Interviewer: The target is a Nudix hydrolase domain-containing protein from Candidatus Uhrbacteria.

Target sequence: MATRREVSSGGIVFKVTKKGVAVAFIRDSVGKWTFPKGHVERGETIERTARREVREETALKNLRLVRKLGKITITFEDRHVRKGDTVVKDIHYFLFEAPPNARVKRLVPMESGEQIQAARWVGLKETNQLSAYEDMEIIVEKAVLLIARQVRKRHKKNPFS

Starting binder: EEEETEEEEEKVKKFFKKIKKRMKEIRKTKDPKEKEKLIRKLVKSQFKFAQKQPKGSAKSELQKKLMKSLKKFFEKEGSEDGLDLVFLSELLLK

Co-folded model of the target and the binder:
Amino acid sequence: MATRREVSSGGIVFKVTKKGVAVAFIRDSVGKWTFPKGHVERGETIERTARREVREETALKNLRLVRKLGKITITFEDRHVRKGDTVVKDIHYFLFEAPPNARVKRLVPMESGEQIQAARWVGLKETNQLSAYEDMEIIVEKAVLLIARQVRKRHKKNPFS
Amino acid sequence: EEEETEEEEEKVKKFFKKIKKRMKEIRKTKDPKEKEKLIRKLVKSQFKFAQKQPKGSAKSELQKKLMKSLKKFFEKEGSEDGLDLVFLSELLLK
Repeated sequence: MATRREVSSGGIVFKVTKKGVAVAFIRDSVGKWTFPKGHVERGETIERTARREVREETALKNLRLVRKLGKITITFEDRHVRKGDTVVKDIHYFLFEAPPNARVKRLVPMESGEQIQAARWVGLKETNQLSAYEDMEIIVEKAVLLIARQVRKRHKKNPFS
Repeated sequence: EEEETEEEEEKVKKFFKKIKKRMKEIRKTKDPKEKEKLIRKLVKSQFKFAQKQPKGSAKSELQKKLMKSLKKFFEKEGSEDGLDLVFLSELLLK
């Protein structure tokens, strides 16, 4: 009955196209829509982890860091390293911008019975409703407002029609 | 189509009245922490409202008045999040 701490990092990615703003989502192993994340590896910064996990789960690369969004903390029972221990995990999130022509890789089902996570671009209007996890609500709200700020500041200097 | 336009305008009128009441409450609030809390609630409420509006709502004169009122309010209150919200709302209403 010991407590162990883990650190993970992930990314919310947007792009700005002629059709509007889109946000990248993945479908996780339990079928819920959320964002890429994973464990911080030895020698890795939390930003580098976020970039790696986004690339691994969506194939997105050439990302511009906009801002660190913050972290959430979750607690669960360990099933792998020390069964029965409490795990307290901090998950850091970053906001990245992808090129306007960026595409996400669609995940496919495996014959083993495992579901491969799906990735898709989602319009800004649908982002809060699609995000399945309640503890992500604050992070997603912050992301949406920062995306709006990014677009607003570009509109002032070089307005898109 | 005109029937749906009238229904949508009535929803905007009701929401605008609610927002005006909240703006008045915020202006009277002197505690900075409580004021910030109320501003965050207003931002959240407007965001949810904008998400539900049909595309092309930006053409509505009532929506334009609402956006102008919110922009003036957030400029006066010095709320950068509020200004980002107004821009976001205008984008969503297009």

Designer: Every structure and every shift in binding here comes from computation, not measurement.

Interviewer: The first trial changes leucine 83, aspartate 84 and leucine 88, all in the binder's fourth helix, to phenylalanine. What happens?

Designer: Predicted affinity decreases sharply. Originally, Asp84 forms salt bridges with the target's Arg149 and Arg152, Leu88 rests against its Leu124, Val144 and Ala148, and Leu83 grazes Arg152. The variant has no reliable pose, so lost charge pairing and crowding are only plausible causes.

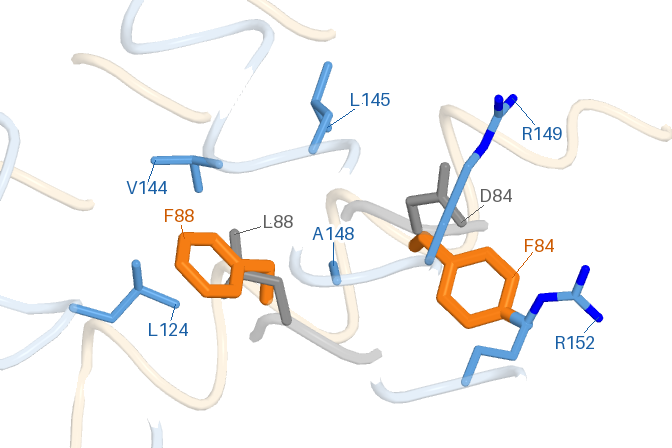
Leucine 88 and aspartate 84 to phenylalanine, with old side chains gray, new ones orange, and target residues including Leu124, Ala148 and Arg149 blue. The close-ups each come from a single predicted structure, whose polar contacts are dashed; the text follows the consensus of the predictions, so the two can differ.

Interviewer: What about lysine 44 to histidine in helix two, with phenylalanine 87 to tyrosine and leucine 92 to aspartate in helix four?

Designer: It ranks about the same, so the start remains the baseline. His44 and Tyr87 gain hydrogen bonds to the target's Glu141 and His155, respectively, but binder positions 53 and 92 lose their hold on target Lys125. These effects may cancel.

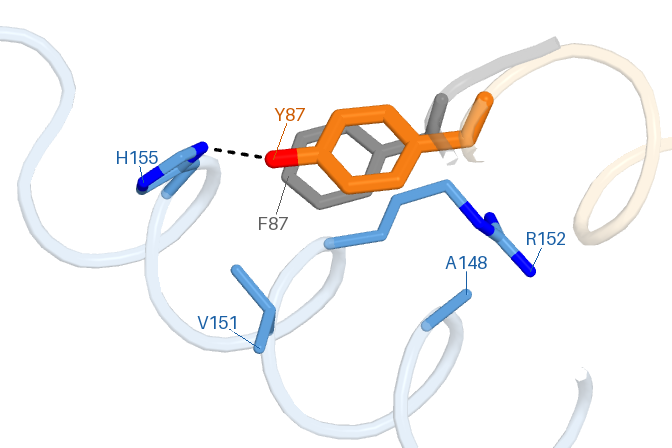
Phenylalanine 87 to tyrosine, beside target Ala148, Val151, Arg152 and His155.

Interviewer: And phenylalanine 47 to leucine in helix two, with aspartate 84 to threonine and phenylalanine 87 to tyrosine?

Designer: That underperforms in silico. The baseline's Phe47 lies against the target's Asn128 and Val144. Leucine may fill that space less well, and threonine cannot keep Asp84's salt bridges, but the variant's placement is too uncertain to tell.

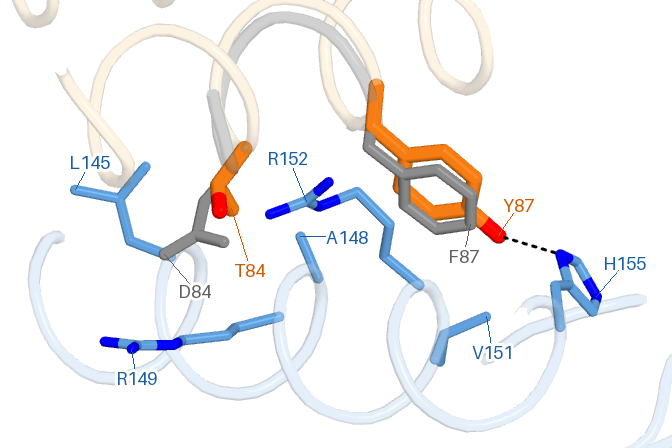
Phenylalanine 87 to tyrosine and aspartate 84 to threonine, near target Arg149, Arg152 and His155.

Interviewer: Suppose aspartate 84 goes to isoleucine, again with phenylalanine 87 to tyrosine?

Designer: It is expected to be a much weaker binder, and no dependable pose emerges. Since Tyr87 is tolerated in the second trial, suspicion falls on isoleucine, which puts a branched, uncharged group beside the target's arginines.

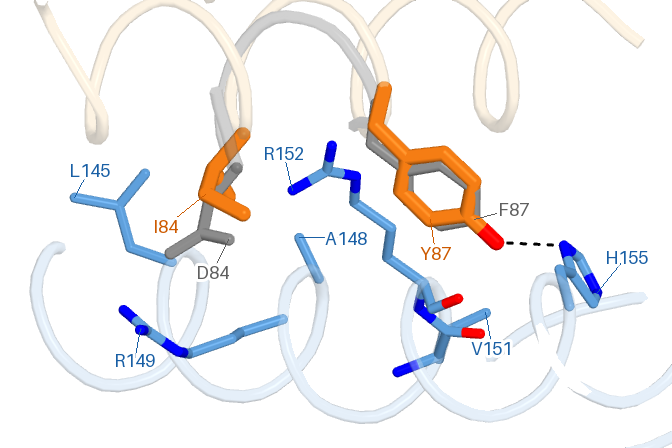
Aspartate 84 to isoleucine and phenylalanine 87 to tyrosine, near target Ala148, Arg149 and Arg152.

Interviewer: How about aspartate 84 to alanine and leucine 91 to phenylalanine, both in helix four?

Designer: Predicted affinity increases, and this becomes the baseline. Ala84 gives up the salt bridges but fits against the target's Ala148 and Arg149. Phe91 meets target Gly20, where leucine only brushed Leu124. The binder's Leu83 and Leu85 also settle onto target Arg152 and Leu145, though some contacts elsewhere go. So the charge at 84 is dispensable here, and the earlier replacements may have been too bulky. Neither mutation can take sole credit.

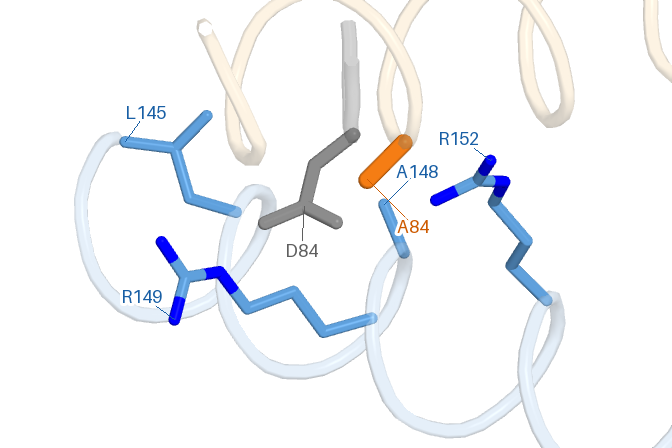
Aspartate 84 to alanine, among target Leu145, Ala148, Arg149 and Arg152.

Interviewer: In the same helix, what do glutamate 80 to leucine and leucine 85 to asparagine do?

Designer: The design ranks far lower. It cannot be placed reliably, but leucine cannot keep Glu80's salt bridge to target Arg152, and polar asparagine is probably a poor partner for target Leu145.

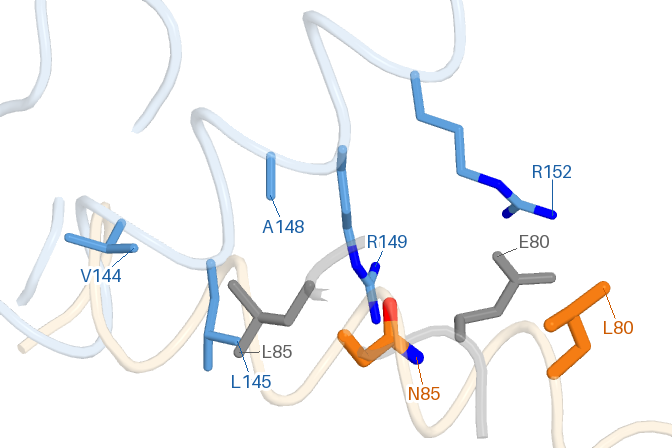
Leucine 85 to asparagine and glutamate 80 to leucine, overlaid on the earlier pose near target Leu145 and Arg152.

Interviewer: And glutamine 53 to leucine, in a binder loop, with phenylalanine 87 to tyrosine?

Designer: Predicted affinity is essentially unchanged, and neither is kept. Position 53 bonds to target Lys125 through its backbone, which leucine does too. Tyr87 keeps target Arg152 but loses Val151 and His155, while binder Lys55 gains a hydrogen bond to the backbone of target Lys19.

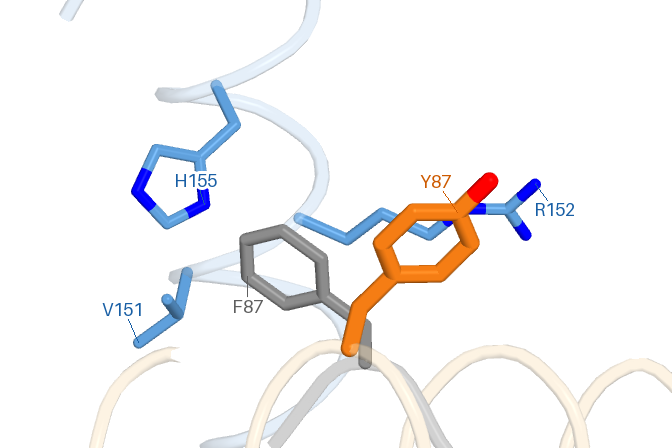
Phenylalanine 87 to tyrosine, beside target Val151, Arg152 and His155.

Interviewer: What if leucine 83 and leucine 88 both go to tryptophan?

Designer: That is a far poorer predicted binder, without a trustworthy pose. Leu83 normally leans on target Arg152, and Leu88 on Leu124 and Ala148. Both trials with aromatic rings at these positions fare badly, suggesting limited room at one or both.

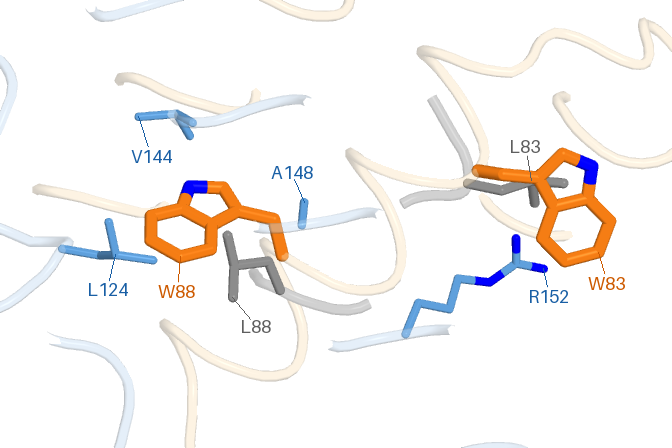
Leucines 88 and 83 to tryptophan, overlaid on the earlier pose near target Leu124, Ala148 and Arg152.

Interviewer: How does phenylalanine 87 to tyrosine fare with leucine 92 to glutamine?

Designer: It ranks level with the baseline, which stays. Gln92 trades packing against the target's Leu124 and Lys125 for a hydrogen bond to its Val21 backbone. Tyr87 again holds only Arg152, while binder Phe91 spreads onto target Val16, Val21 and Val151, perhaps compensating.

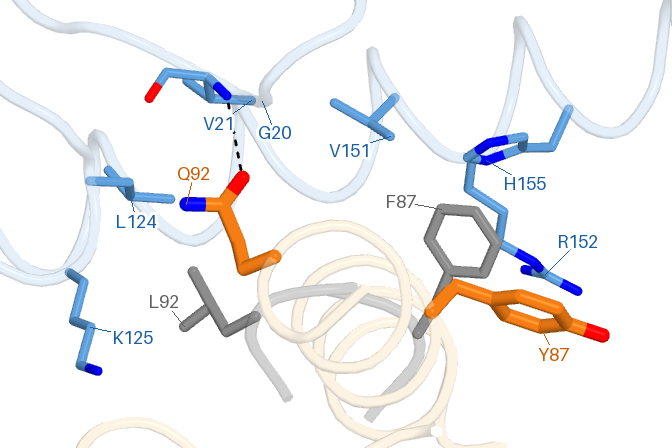
Phenylalanine 87 to tyrosine and leucine 92 to glutamine, with target Val21, Lys125 and Arg152.

Interviewer: In helix two, what about glutamine 51 to lysine and lysine 52 to tyrosine?

Designer: Predicted affinity holds about steady, so neither carries forward. Gln51 engages the target's Leu124, Lys125 and Asn128, whereas Lys51 merely skims Gln129 in a shifted pose. Position 52 has no lasting contact either way. The contacts don't explain why this costs so little.

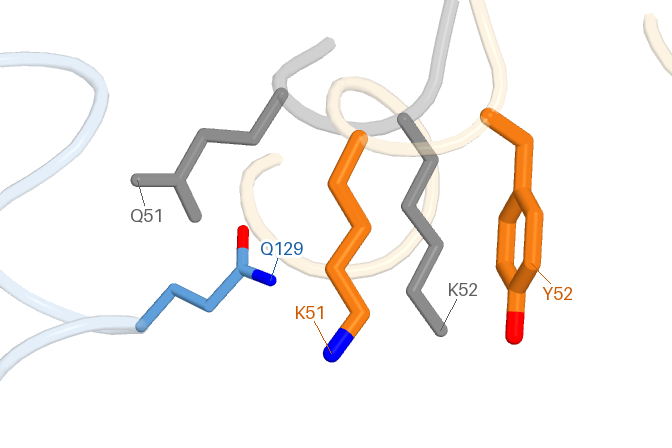
Glutamine 51 to lysine and lysine 52 to tyrosine near target Gln129, with the old binder overlaid on the new pose.

Interviewer: Next come valine 43 to tyrosine in helix two, lysine 76 to glutamate in helix three, and leucine 83 to isoleucine. The result?

Designer: Together they outperform the baseline in silico and are kept. Tyr43 lies against target Leu145, which valine scarcely reached, so its extra length may help. Ile83 preserves the contact with target Arg152, and position 76 stays off the interface. Binder Phe91 also picks up target Val21. No single mutation's share is isolated.

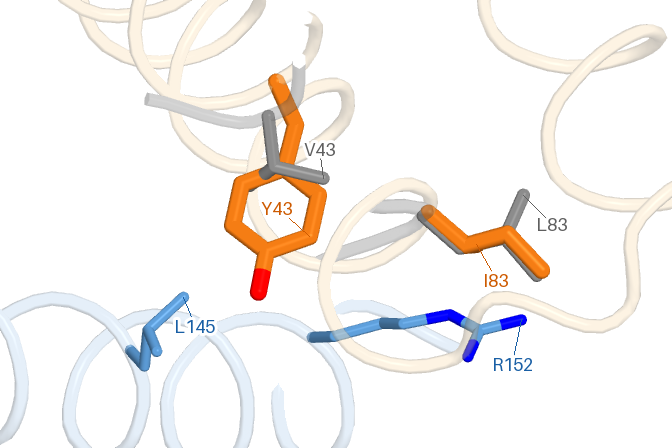
Leucine 83 to isoleucine and valine 43 to tyrosine, with target Leu145 and Arg152.

Interviewer: And lysine 20 to glutamine, in the binder's first helix, with phenylalanine 87 to tyrosine?

Designer: This ranks higher and becomes the baseline. Neither residue at 20 makes a lasting target contact, and Tyr87 retains target Arg152 while losing Val151 and His155. Binder Phe91 adds target Val16, but similar changes earlier came without a gain, so the contacts leave this unexplained.

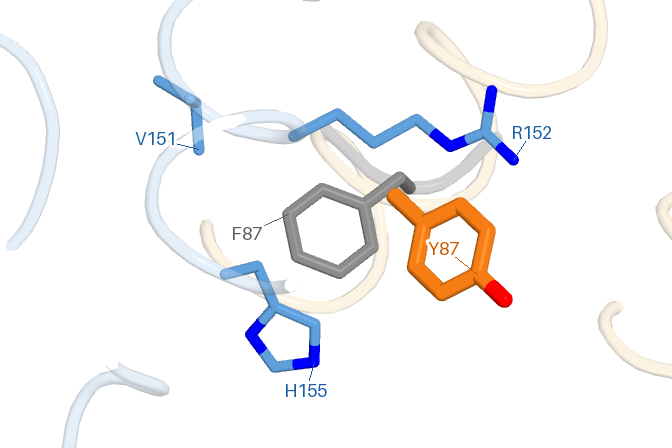
Phenylalanine 87 to tyrosine, facing target Val151, Arg152 and His155.

Interviewer: What follows from glutamate 80 to arginine and leucine 92 to alanine?

Designer: Predicted affinity decreases steeply, and the pose is uncertain. Arginine may repel target Arg152, which glutamate attracted, while alanine offers the target's Leu124 and Lys125 little surface. Position 92 has tolerated other replacements, so the charge reversal seems the likelier cause.

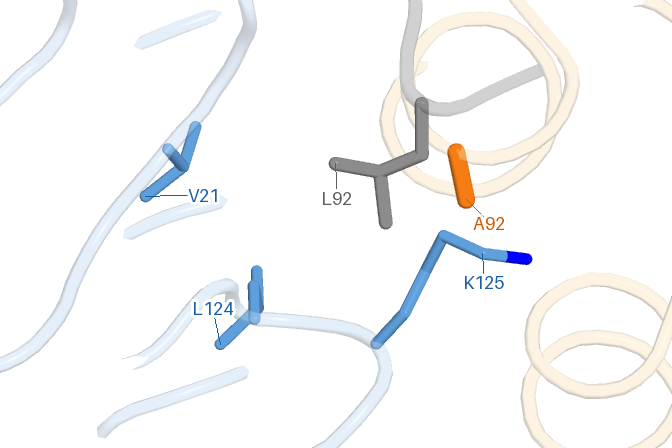
Leucine 92 to alanine, overlaid on the earlier pose beside target Val21, Leu124 and Lys125.

Interviewer: How about tyrosine 43 to leucine, glutamate 80 to tyrosine and, at the binder's tail, lysine 94 to phenylalanine?

Designer: It is expected to be a far weaker binder, with no convincing placement. Lys94 has no stable contact to lose, so the likelier costs are Tyr43's packing against target Leu145 and, once more, Glu80's salt bridge to Arg152.

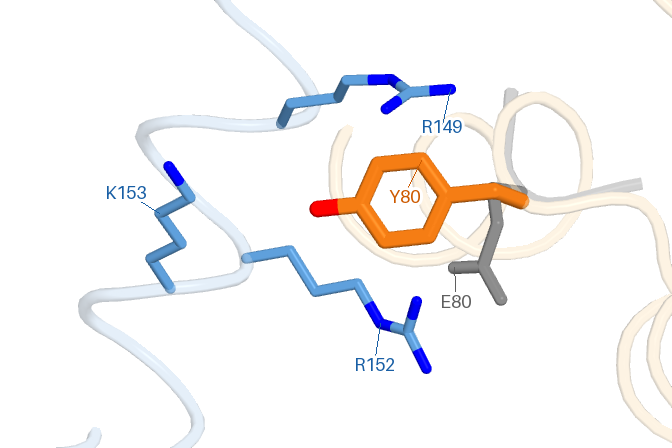
Glutamate 80 to tyrosine, overlaid on the earlier pose near target Arg149, Arg152 and Lys153.

Interviewer: What of lysine 71 to tyrosine in helix three and glutamate 90 to tyrosine in helix four?

Designer: That is a better predicted binder and the new baseline. Neither original residue holds the target. Tyr71 now hydrogen-bonds to the target's Arg152 and lies against its Asn158 and Phe160, while Tyr90 covers Pro159 and Phe160. The binder's Met67, Lys68 and Val86 also gather around Phe160. Aromatic rings suit proline and phenylalanine, so enclosing this target loop plausibly explains the gain.

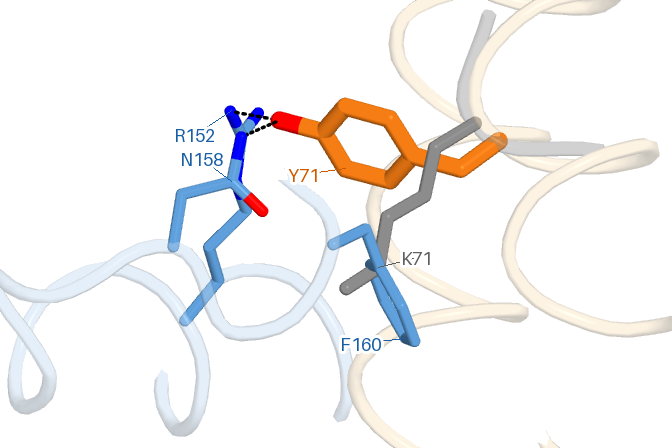
Lysine 71 to tyrosine, with target Arg152, Asn158 and Phe160.

Interviewer: And phenylalanine 47 to leucine, with lysine 68 to tyrosine and tyrosine 71 to valine in helix three?

Designer: It underperforms badly in silico and is dropped. Phe47 packed against the target's Leu124 and Val144, but Leu47 hardly reaches Val144. Tyr68 only grazes target Phe160, and Val71 keeps Phe160 but loses Arg152 and Asn158. Binder Tyr43 also leaves target Leu145. Packing seems to loosen in both regions.

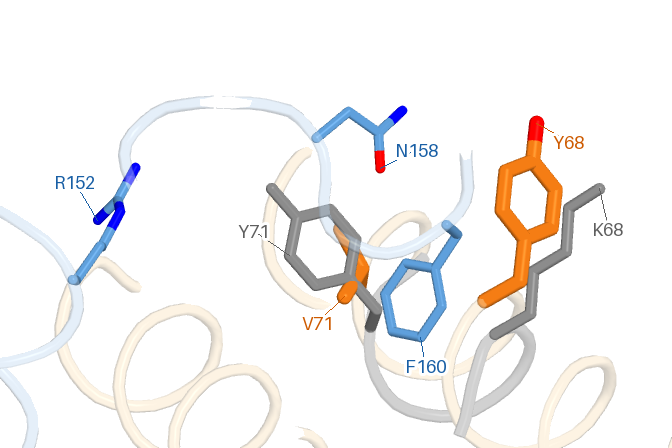
Tyrosine 71 to valine and lysine 68 to tyrosine, with target Arg152, Asn158 and Phe160.

Interviewer: Which design ranks highest overall?

Designer: The one that adds Tyr71 and Tyr90 to Gln20, Tyr43, Glu76, Ile83, Ala84, Tyr87 and Phe91. It ranks far above the start, with a confidently modelled interface.

Final sequence: EEEETEEEEEKVKKFFKKIQKRMKEIRKTKDPKEKEKLIRKLYKSQFKFAQKQPKGSAKSELQKKLMKSLYKFFEEEGSEDGIALVYLSYFLLK

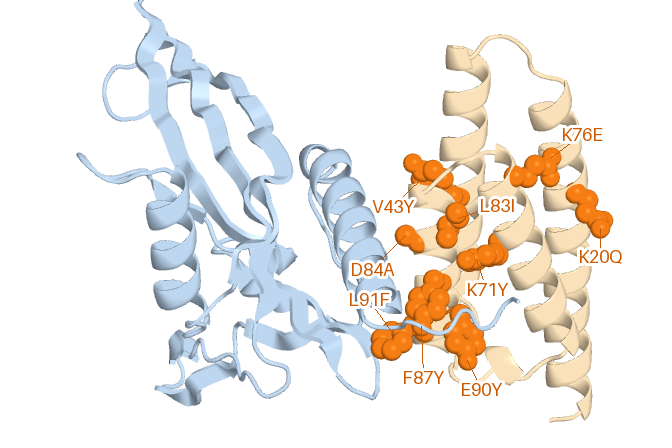
The whole final complex, with the target pale blue, the binder pale orange and side chains differing from the start as orange spheres.

Interviewer: So what does this target want from a binder?

Designer: The predictions favor nonpolar packing along the target helix bearing Val144, Leu145 and Ala148. The binder supplies aromatic rings at 43 and 47, leucines at 85 and 88, and a small alanine at 84, with Ile83 and Tyr87 against target Arg152. Around that core, binder Lys44 and Asp81 pair with target Glu141 and Arg149, and binder positions 51 and 53 hydrogen-bond to target Lys125. The predictions also favor aromatics that widen the interface: Phe91 by the target's Val16, Gly20 and Val21, and Tyr71 and Tyr90 around its Phe160.

They disfavor larger uncharged residues at binder position 84, paired aromatics at 83 and 88, asparagine at 85, and smaller residues at 47 and 71. Glu80 looks worth keeping, since every variant replacing it ranks far lower, although its salt bridge is not among the final contacts. Because the mutations come in groups, each of these preferences remains an inference.